The target is a toxin co-regulated pilus biosynthesis Q family protein from Xanthomonadaceae, possibly a single domain of it. Its site combines helical stretches with a neighbouring strand and loops, and the binder was an antibody Fv.

Target sequence: MNRLSDVTHAIPLQQTHVYQSSPTDSTLKGLLTRWAKDGGMTLSYLHPNDYTLYVPVGDIRTTSIVEAAAELSRAYAGQGVVVSVEKSRIIVSVAGGSTDVEPLPAAGIAPMSPTPAR

Starting design: VH: EVQLVQSGAEVKKPGSSVKVSCKASGYTSLNYFLHWVRQAPGQGLEWIGEIFVLAGYAKYNQKFKDRATLTVDKSTSTAYMELSSLRSEDTAVYYCARLPISPGFLGLDVWGQGTLVTVSS VL: DIQMTQSPSSVSASVGDRVTITCKASQSIYNNYAWYQQKPGKSPKLLIYKAPGSQSGVPSRFSDSGSGTDFTLTISSLQPEDFATYFCQQYGLKSWTFGGGTKVEIK

Folding the sequences together gives this model.
Amino acid sequence: MNRLSDVTHAIPLQQTHVYQSSPTDSTLKGLLTRWAKDGGMTLSYLHPNDYTLYVPVGDIRTTSIVEAAAELSRAYAGQGVVVSVEKSRIIVSVAGGSTDVEPLPAAGIAPMSPTPAR
Amino acid sequence: EVQLVQSGAEVKKPGSSVKVSCKASGYTSLNYFLHWVRQAPGQGLEWIGEIFVLAGYAKYNQKFKDRATLTVDKSTSTAYMELSSLRSEDTAVYYCARLPISPGFLGLDVWGQGTLVTVSS
Amino acid sequence: DIQMTQSPSSVSASVGDRVTITCKASQSIYNNYAWYQQKPGKSPKLLIYKAPGSQSGVPSRFSDSGSGTDFTLTISSLQPEDFATYFCQQYGLKSWTFGGGTKVEIK
Repeated sequence: MNRLSDVTHAIPLQQTHVYQSSPTDSTLKGLLTRWAKDGGMTLSYLHPNDYTLYVPVGDIRTTSIVEAAAELSRAYAGQGVVVSVEKSRIIVSVAGGSTDVEPLPAAGIAPMSPTPAR
Repeated sequence: EVQLVQSGAEVKKPGSSVKVSCKASGYTSLNYFLHWVRQAPGQGLEWIGEIFVLAGYAKYNQKFKDRATLTVDKSTSTAYMELSSLRSEDTAVYYCARLPISPGFLGLDVWGQGTLVTVSS
Repeated sequence: DIQMTQSPSSVSASVGDRVTITCKASQSIYNNYAWYQQKPGKSPKLLIYKAPGSQSGVPSRFSDSGSGTDFTLTISSLQPEDFATYFCQQYGLKSWTFGGGTKVEIK
């Protein structure tokens, strides 16, 4: 005869997601596609370029998508990339897009930031 | 003509807190990081932390993590740095400075005028 | 954290002199650094950043060189307005660190 326990225990219905890079990630768009899928979110990638991942991205580890997006915005600030979160959407946009005053242009020299992905 | 205008000088007692404001004008975007840096009399520059204005997300120098709080009020384009448990060695000029999100640019291009905070008994 | 060791702490020089200021990082910062100028009673001013170009309006007599851990700022012919304190800065992976500063004084 099978017997049930005399007590009940809480079983969490949802695991906390940790946002971090994985060895299988190679580009910013690929990383964010995976984060959106894992977190039950959508991705609106509105930037004309993708970018390779580089060392600062490997330092991101957080349970907050808002913090992860801010860290990515810092990592790609020199590329003019903004990563933001609105409701259940991750948005990647060009700095100075719809509402921004365009920053002063830099010289025609390549930035120190990672090369854009193809 | 981007400007950062800070609140006026303050005199504080040890153990109290100070809250310095930094109002941005001439730039309507929220797509930038605001940094806080201090300079003790006759000394160099010391980084306190940064806040991403769009997200309100702050990062801190570990030296200040327990005492510093960075916030932003997006509706007024005003950022705040609060430092608690003040000591005499916290006497310094406190600066806010902008890091824009811009292709081919990395640097603190606009600085506030500085806010002298004097901590004395 | 990455430490930035700046030298010399001060230099006395005359107008027309060549001045060289160095910074050494405690580990590789690749090319993630900037130089700032500060005059007495004023806020620091961005002088050079290691990304394309220099800050707009920076005189050509200011130049930088170096990579990895060792960086220099050179003023090729010192002018009266160049007497100031100069700071290097790294903007690396987790934190920002400034060098101790170099005061360039009139001889």

Residues are numbered sequentially along each chain. At the outset, target Arg74 formed a salt bridge with heavy-chain Glu50 and lay against heavy-chain Phe33 and Leu99 and light-chain Trp96. The CDR-H3 loop ran along target Ala77 to Gly80. Every structure and every effect on binding described here was computed, not measured.

## Trial 1: light-chain Y91L

The light-chain change Y91L, in CDR-L3, was predicted to stabilize the complex, and the variant became the incumbent, the design on which further changes were made. Tyrosine and leucine both only grazed target Arg74. The pose shifted, and heavy-chain Tyr27 lost its contact with target Val101. These contacts do not explain the gain.

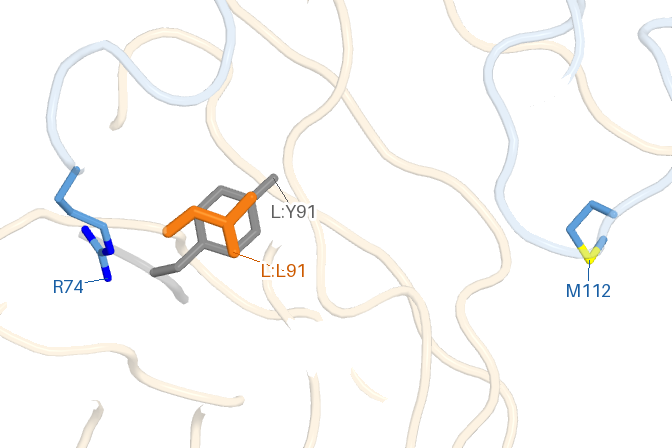
Light-chain Y91L near target Arg74 and Met112, with the old side chain gray, the new one orange and target residues blue. Here and below, any dashes link polar atoms that lie close in one sampled model; only those that persist from model to model count as bonds in the text.

## Trial 2: heavy-chain I101R and light-chain Y49N

With heavy-chain I101R and light-chain Y49N together, the design was expected to be a far weaker binder, and both were dropped. In CDR-H3, Ile101 had rested on target Ala77, Gly80, Val82 and Ala95, while framework Tyr49 had no steady target contact. The variant could not be placed reliably on the target. Forcing a charge onto that nonpolar patch is the likely problem, though neither change was tested alone.

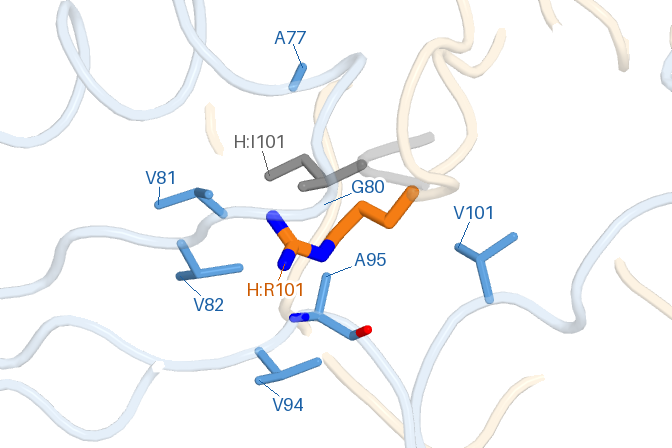
Heavy-chain I101R, laid onto the earlier design's pose, with target residues including Ala77, Gly80, Val82 and Ala95.

## Trial 3: heavy-chain F33H

Heavy-chain F33H, in CDR-H1, was predicted to destabilize the complex and was not kept. Phenylalanine had lain against target Ser73 and Arg74, whereas histidine, in a shifted pose, kept only Arg74. The smaller, more polar ring probably covered this helix less well.

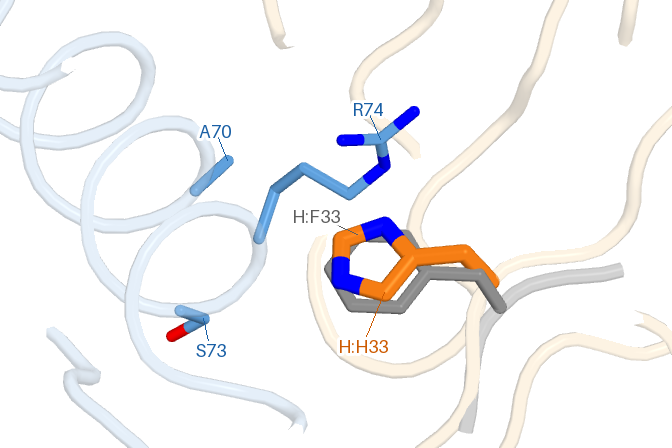
Heavy-chain F33H beside target Ala70, Ser73 and Arg74.

## Trial 4: heavy-chain L99F

The heavy-chain L99F variant was predicted to bind more tightly and became the incumbent. This CDR-H3 side chain moved from target Arg74 to Ala77. The pose also shifted, bringing heavy-chain Lys59 close to the like charge of target Arg74. The larger ring may have filled the space beside the helix well enough to outweigh any repulsion.

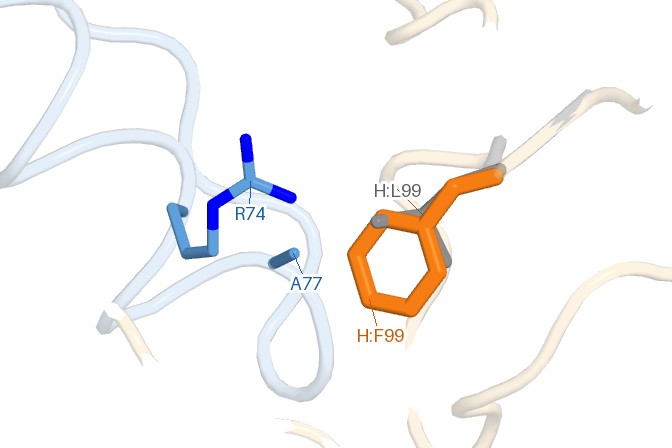
Heavy-chain L99F with target Arg74 and Ala77.

## Trial 5: light-chain L93F

Light-chain L93F, in CDR-L3, left predicted binding about the same, so the incumbent stayed. Leucine had touched target Pro56, Arg74 and Ala75, and phenylalanine kept Pro56 and Ala75. Either hydrophobic side chain seemed adequate here.

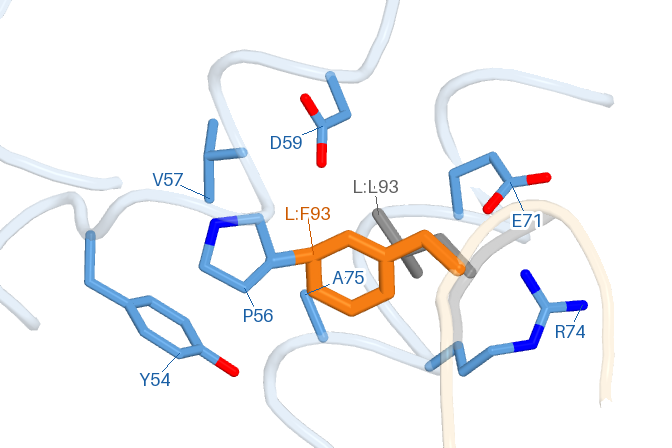
Light-chain L93F, with the old binder laid onto the new pose, near target Pro56, Arg74 and Ala75.

## Trial 6: heavy-chain F105R

Heavy-chain F105R was predicted neither to stabilize nor to destabilize the complex, and was set aside. The pose shifted, but both side chains at this CDR-H3 position merely brushed target Gly78. Such light contact may explain why a charge was tolerated.

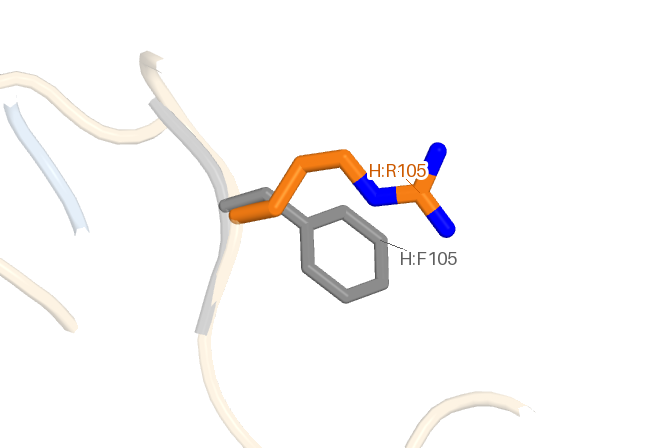
Heavy-chain F105R, with no target residue close enough to be drawn.

## Trial 7: heavy-chain P103H

The heavy-chain P103H variant was predicted to bind far more weakly and was discarded. Proline had sat against target Gln79 and Gly80, but histidine only skimmed target Ala95, and the antibody took a different pose. Proline restricts the backbone, so it may have shaped CDR-H3 for the backbone hydrogen bonds that its neighbours, Ser102 and Gly104, made with target Ala77 and Gly78.

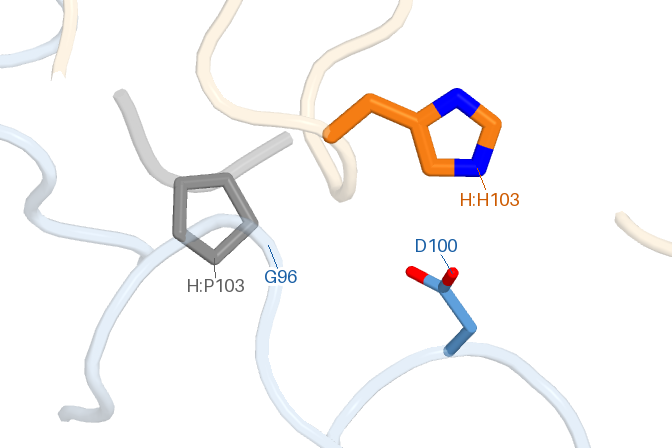
Heavy-chain P103H, with the old binder laid onto the new pose, near target Gly96 and Asp100.

## Trial 8: heavy-chain N31E and light-chain N32Y

Combining heavy-chain N31E with light-chain N32Y was expected to give a stronger binder, and both entered the incumbent. In CDR-H1, glutamate kept asparagine's contact with target Val82 and added a hydrogen bond to the backbone of target Gly96. In CDR-L1, tyrosine reached target Tyr54, where asparagine had made no steady contact. The pose shifted, and heavy-chain Leu106 settled against target Gly78. Longer reach plausibly helped, but the credit cannot be assigned to either change.

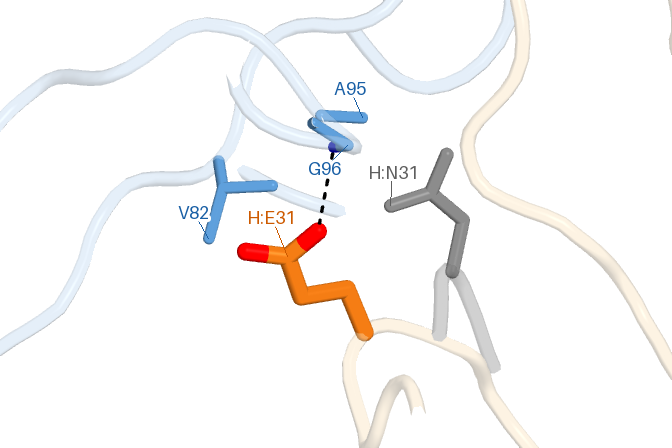
Heavy-chain N31E with target Val82, Ala95 and Gly96.

## Trial 9: light-chain Y32Q and G92S

Predicted binding held about level with light-chain Y32Q and G92S, and neither was adopted. In a shifted pose, glutamine replaced the ring's packing against target Tyr54 with a hydrogen bond to it. Serine in CDR-L3, like glycine before it, hardly met target Arg74. One way of engaging Tyr54 may have substituted for the other.

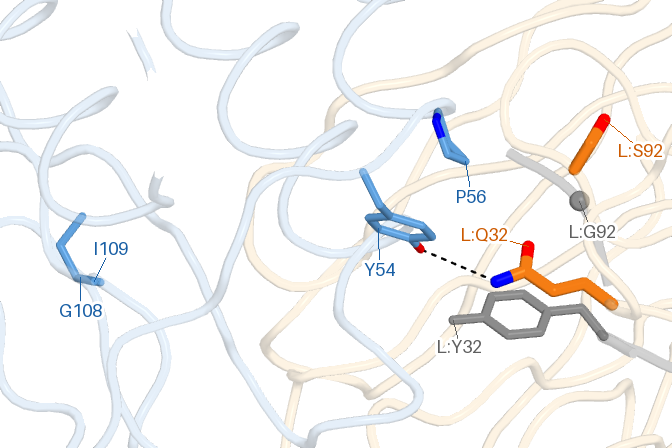
Light-chain Y32Q and G92S with target Tyr54, Pro56, Gly108 and Ile109.

## Trial 10: heavy-chain F105R

Tried on the newer incumbent, heavy-chain F105R again made little difference to predicted binding and was left out. Contact with target Gly78 remained marginal. As the pose shifted, heavy-chain Phe99 lost target Ala77 and heavy-chain Leu106 lost target Gly78, suggesting that neither contact was essential.

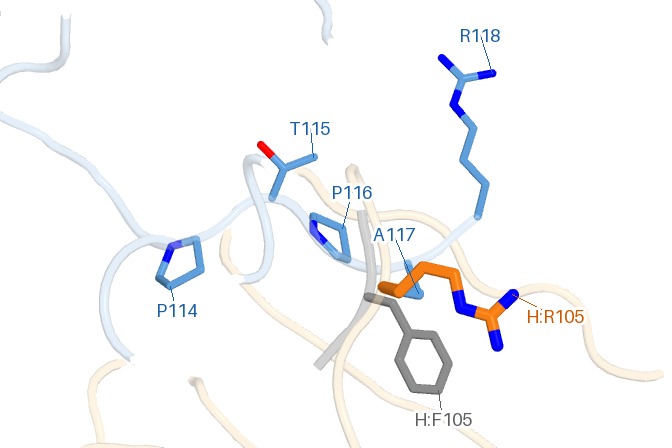
Heavy-chain F105R with target Pro114 through Arg118.

## Trial 11: heavy-chain L106G

The heavy-chain L106G variant was expected to be a comparable binder, and the incumbent stood. Removing this CDR-H3 side chain ended its contact with target Gly78, and the shifted pose again parted heavy-chain Phe99 from target Ala77. The earlier benefit of Phe99 therefore probably involved more than that contact.

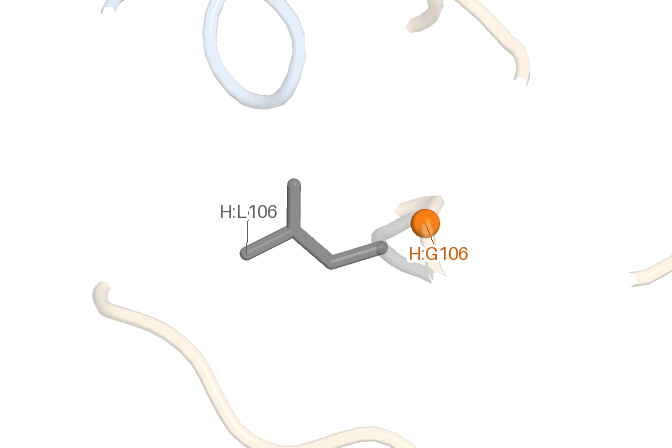
Heavy-chain L106G, with the old binder laid onto the new pose and no target residue close enough to be drawn.

## Trial 12: heavy-chain F105Y

Heavy-chain F105Y left the predicted stability of the complex essentially unchanged and was not retained. The pose moved, yet tyrosine, like phenylalanine, only grazed target Gly78. Its hydroxyl apparently found no useful partner.

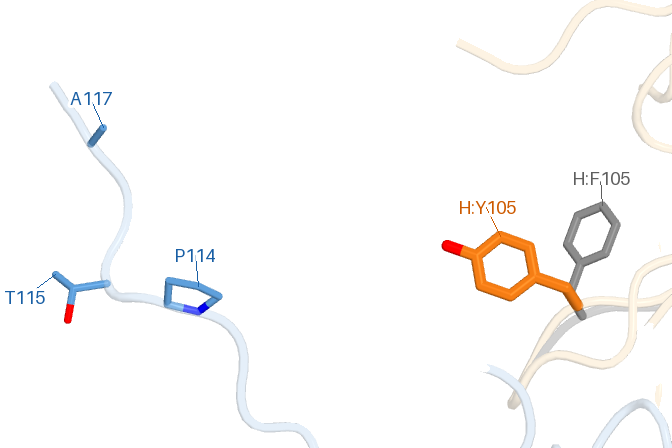
Heavy-chain F105Y with target Pro114, Thr115 and Ala117.

## Trial 13: light-chain S56G

With light-chain S56G, in CDR-L2, the design was predicted to bind about as tightly as the incumbent, which stayed. Although the pose shifted, neither residue made steady contact with the target, so there was presumably little to lose.

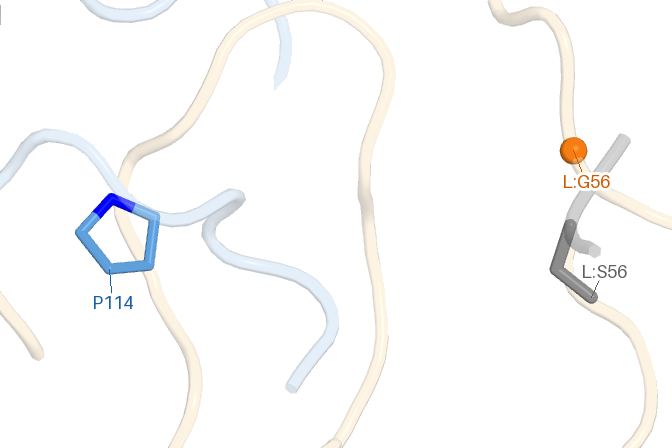
Light-chain S56G with target Pro114.

## Trial 14: light-chain Y30F

No real change in binding was predicted for light-chain Y30F, and tyrosine remained. Both rings at this CDR-L1 position leaned on target Val55, despite a shift in pose. That nonpolar contact seemed not to need the hydroxyl.

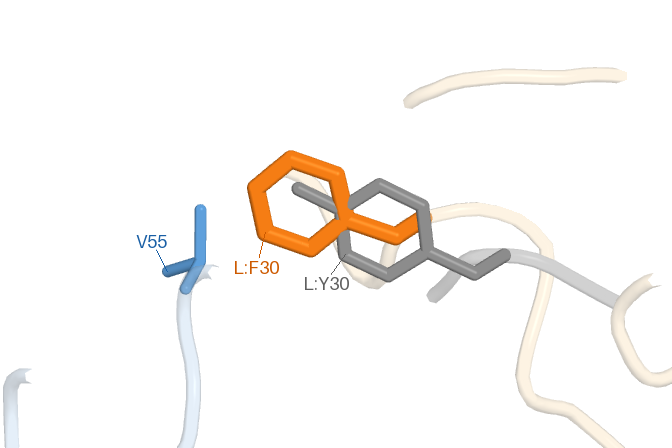
Light-chain Y30F beside target Val55.

## Trial 15: heavy-chain Y57F

Heavy-chain Y57F, in CDR-H2, was expected to make the binder neither stronger nor weaker, and was not carried forward. Phenylalanine preserved the packing against target Glu67 and Ala70 but lost the hydrogen bond to Glu67. That bond may have been worth little because water competes for such partners.

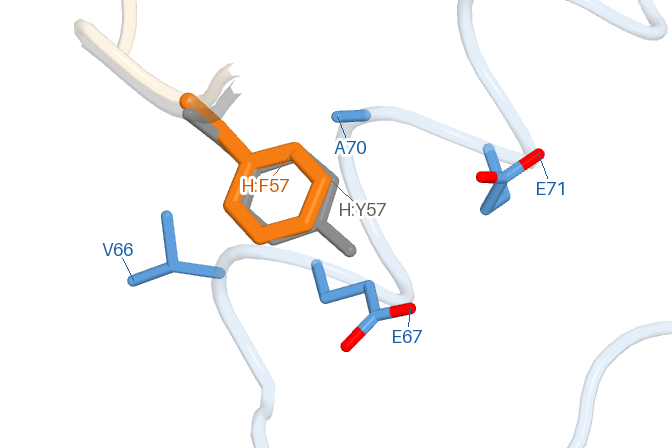
Heavy-chain Y57F with target Val66, Glu67, Ala70 and Glu71.

## The resulting design

The best design was the incumbent from trial 8, carrying heavy-chain N31E and L99F and light-chain N32Y and Y91L. It was predicted to bind far more tightly than the starting design, and its interface was modelled with confidence.

Final design: VH: EVQLVQSGAEVKKPGSSVKVSCKASGYTSLEYFLHWVRQAPGQGLEWIGEIFVLAGYAKYNQKFKDRATLTVDKSTSTAYMELSSLRSEDTAVYYCARFPISPGFLGLDVWGQGTLVTVSS VL: DIQMTQSPSSVSASVGDRVTITCKASQSIYNYYAWYQQKPGKSPKLLIYKAPGSQSGVPSRFSDSGSGTDFTLTISSLQPEDFATYFCQQLGLKSWTFGGGTKVEIK

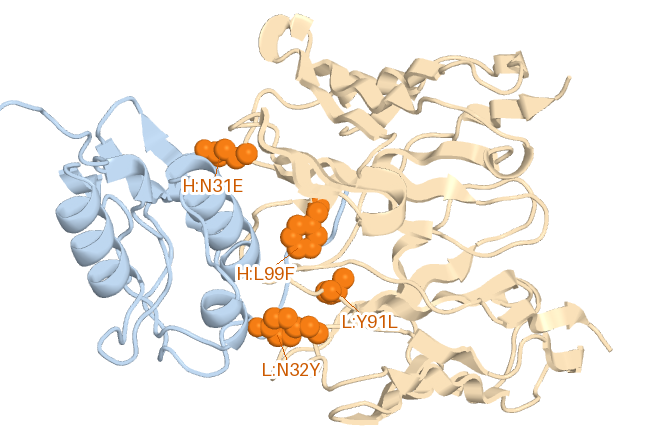
The whole final complex, with the target pale blue, the binder pale orange and the side chains that differ from the start as orange spheres.

## What this target wants

The predictions favor a CDR-H3 that fits closely along target Ala77 to Val82, with an aromatic ring at heavy-chain 99, proline at 103 between backbone hydrogen bonds, and probably a nonpolar side chain at 101. On target Ser73 and Arg74, they prefer phenylalanine to histidine at heavy-chain 33. Heavy-chain Glu50 and Lys59 formed salt bridges with target Arg74 and Glu71, and heavy-chain Phe52 and light-chain Trp96 covered the same helix, though none of these was varied.

They also favor leucine over tyrosine at light-chain 91, and the pairing of heavy-chain Glu31 with light-chain Tyr32, which reached target Gly96 and Tyr54 respectively. Heavy-chain 57, 105 and 106 and light-chain 30, 56 and 93 tolerated the changes tried without gaining from them. What the predictions discourage is placing polar or charged side chains in the closely packed, nonpolar parts of the interface: histidine at heavy-chain 33 or 103 and, most likely, arginine at heavy-chain 101.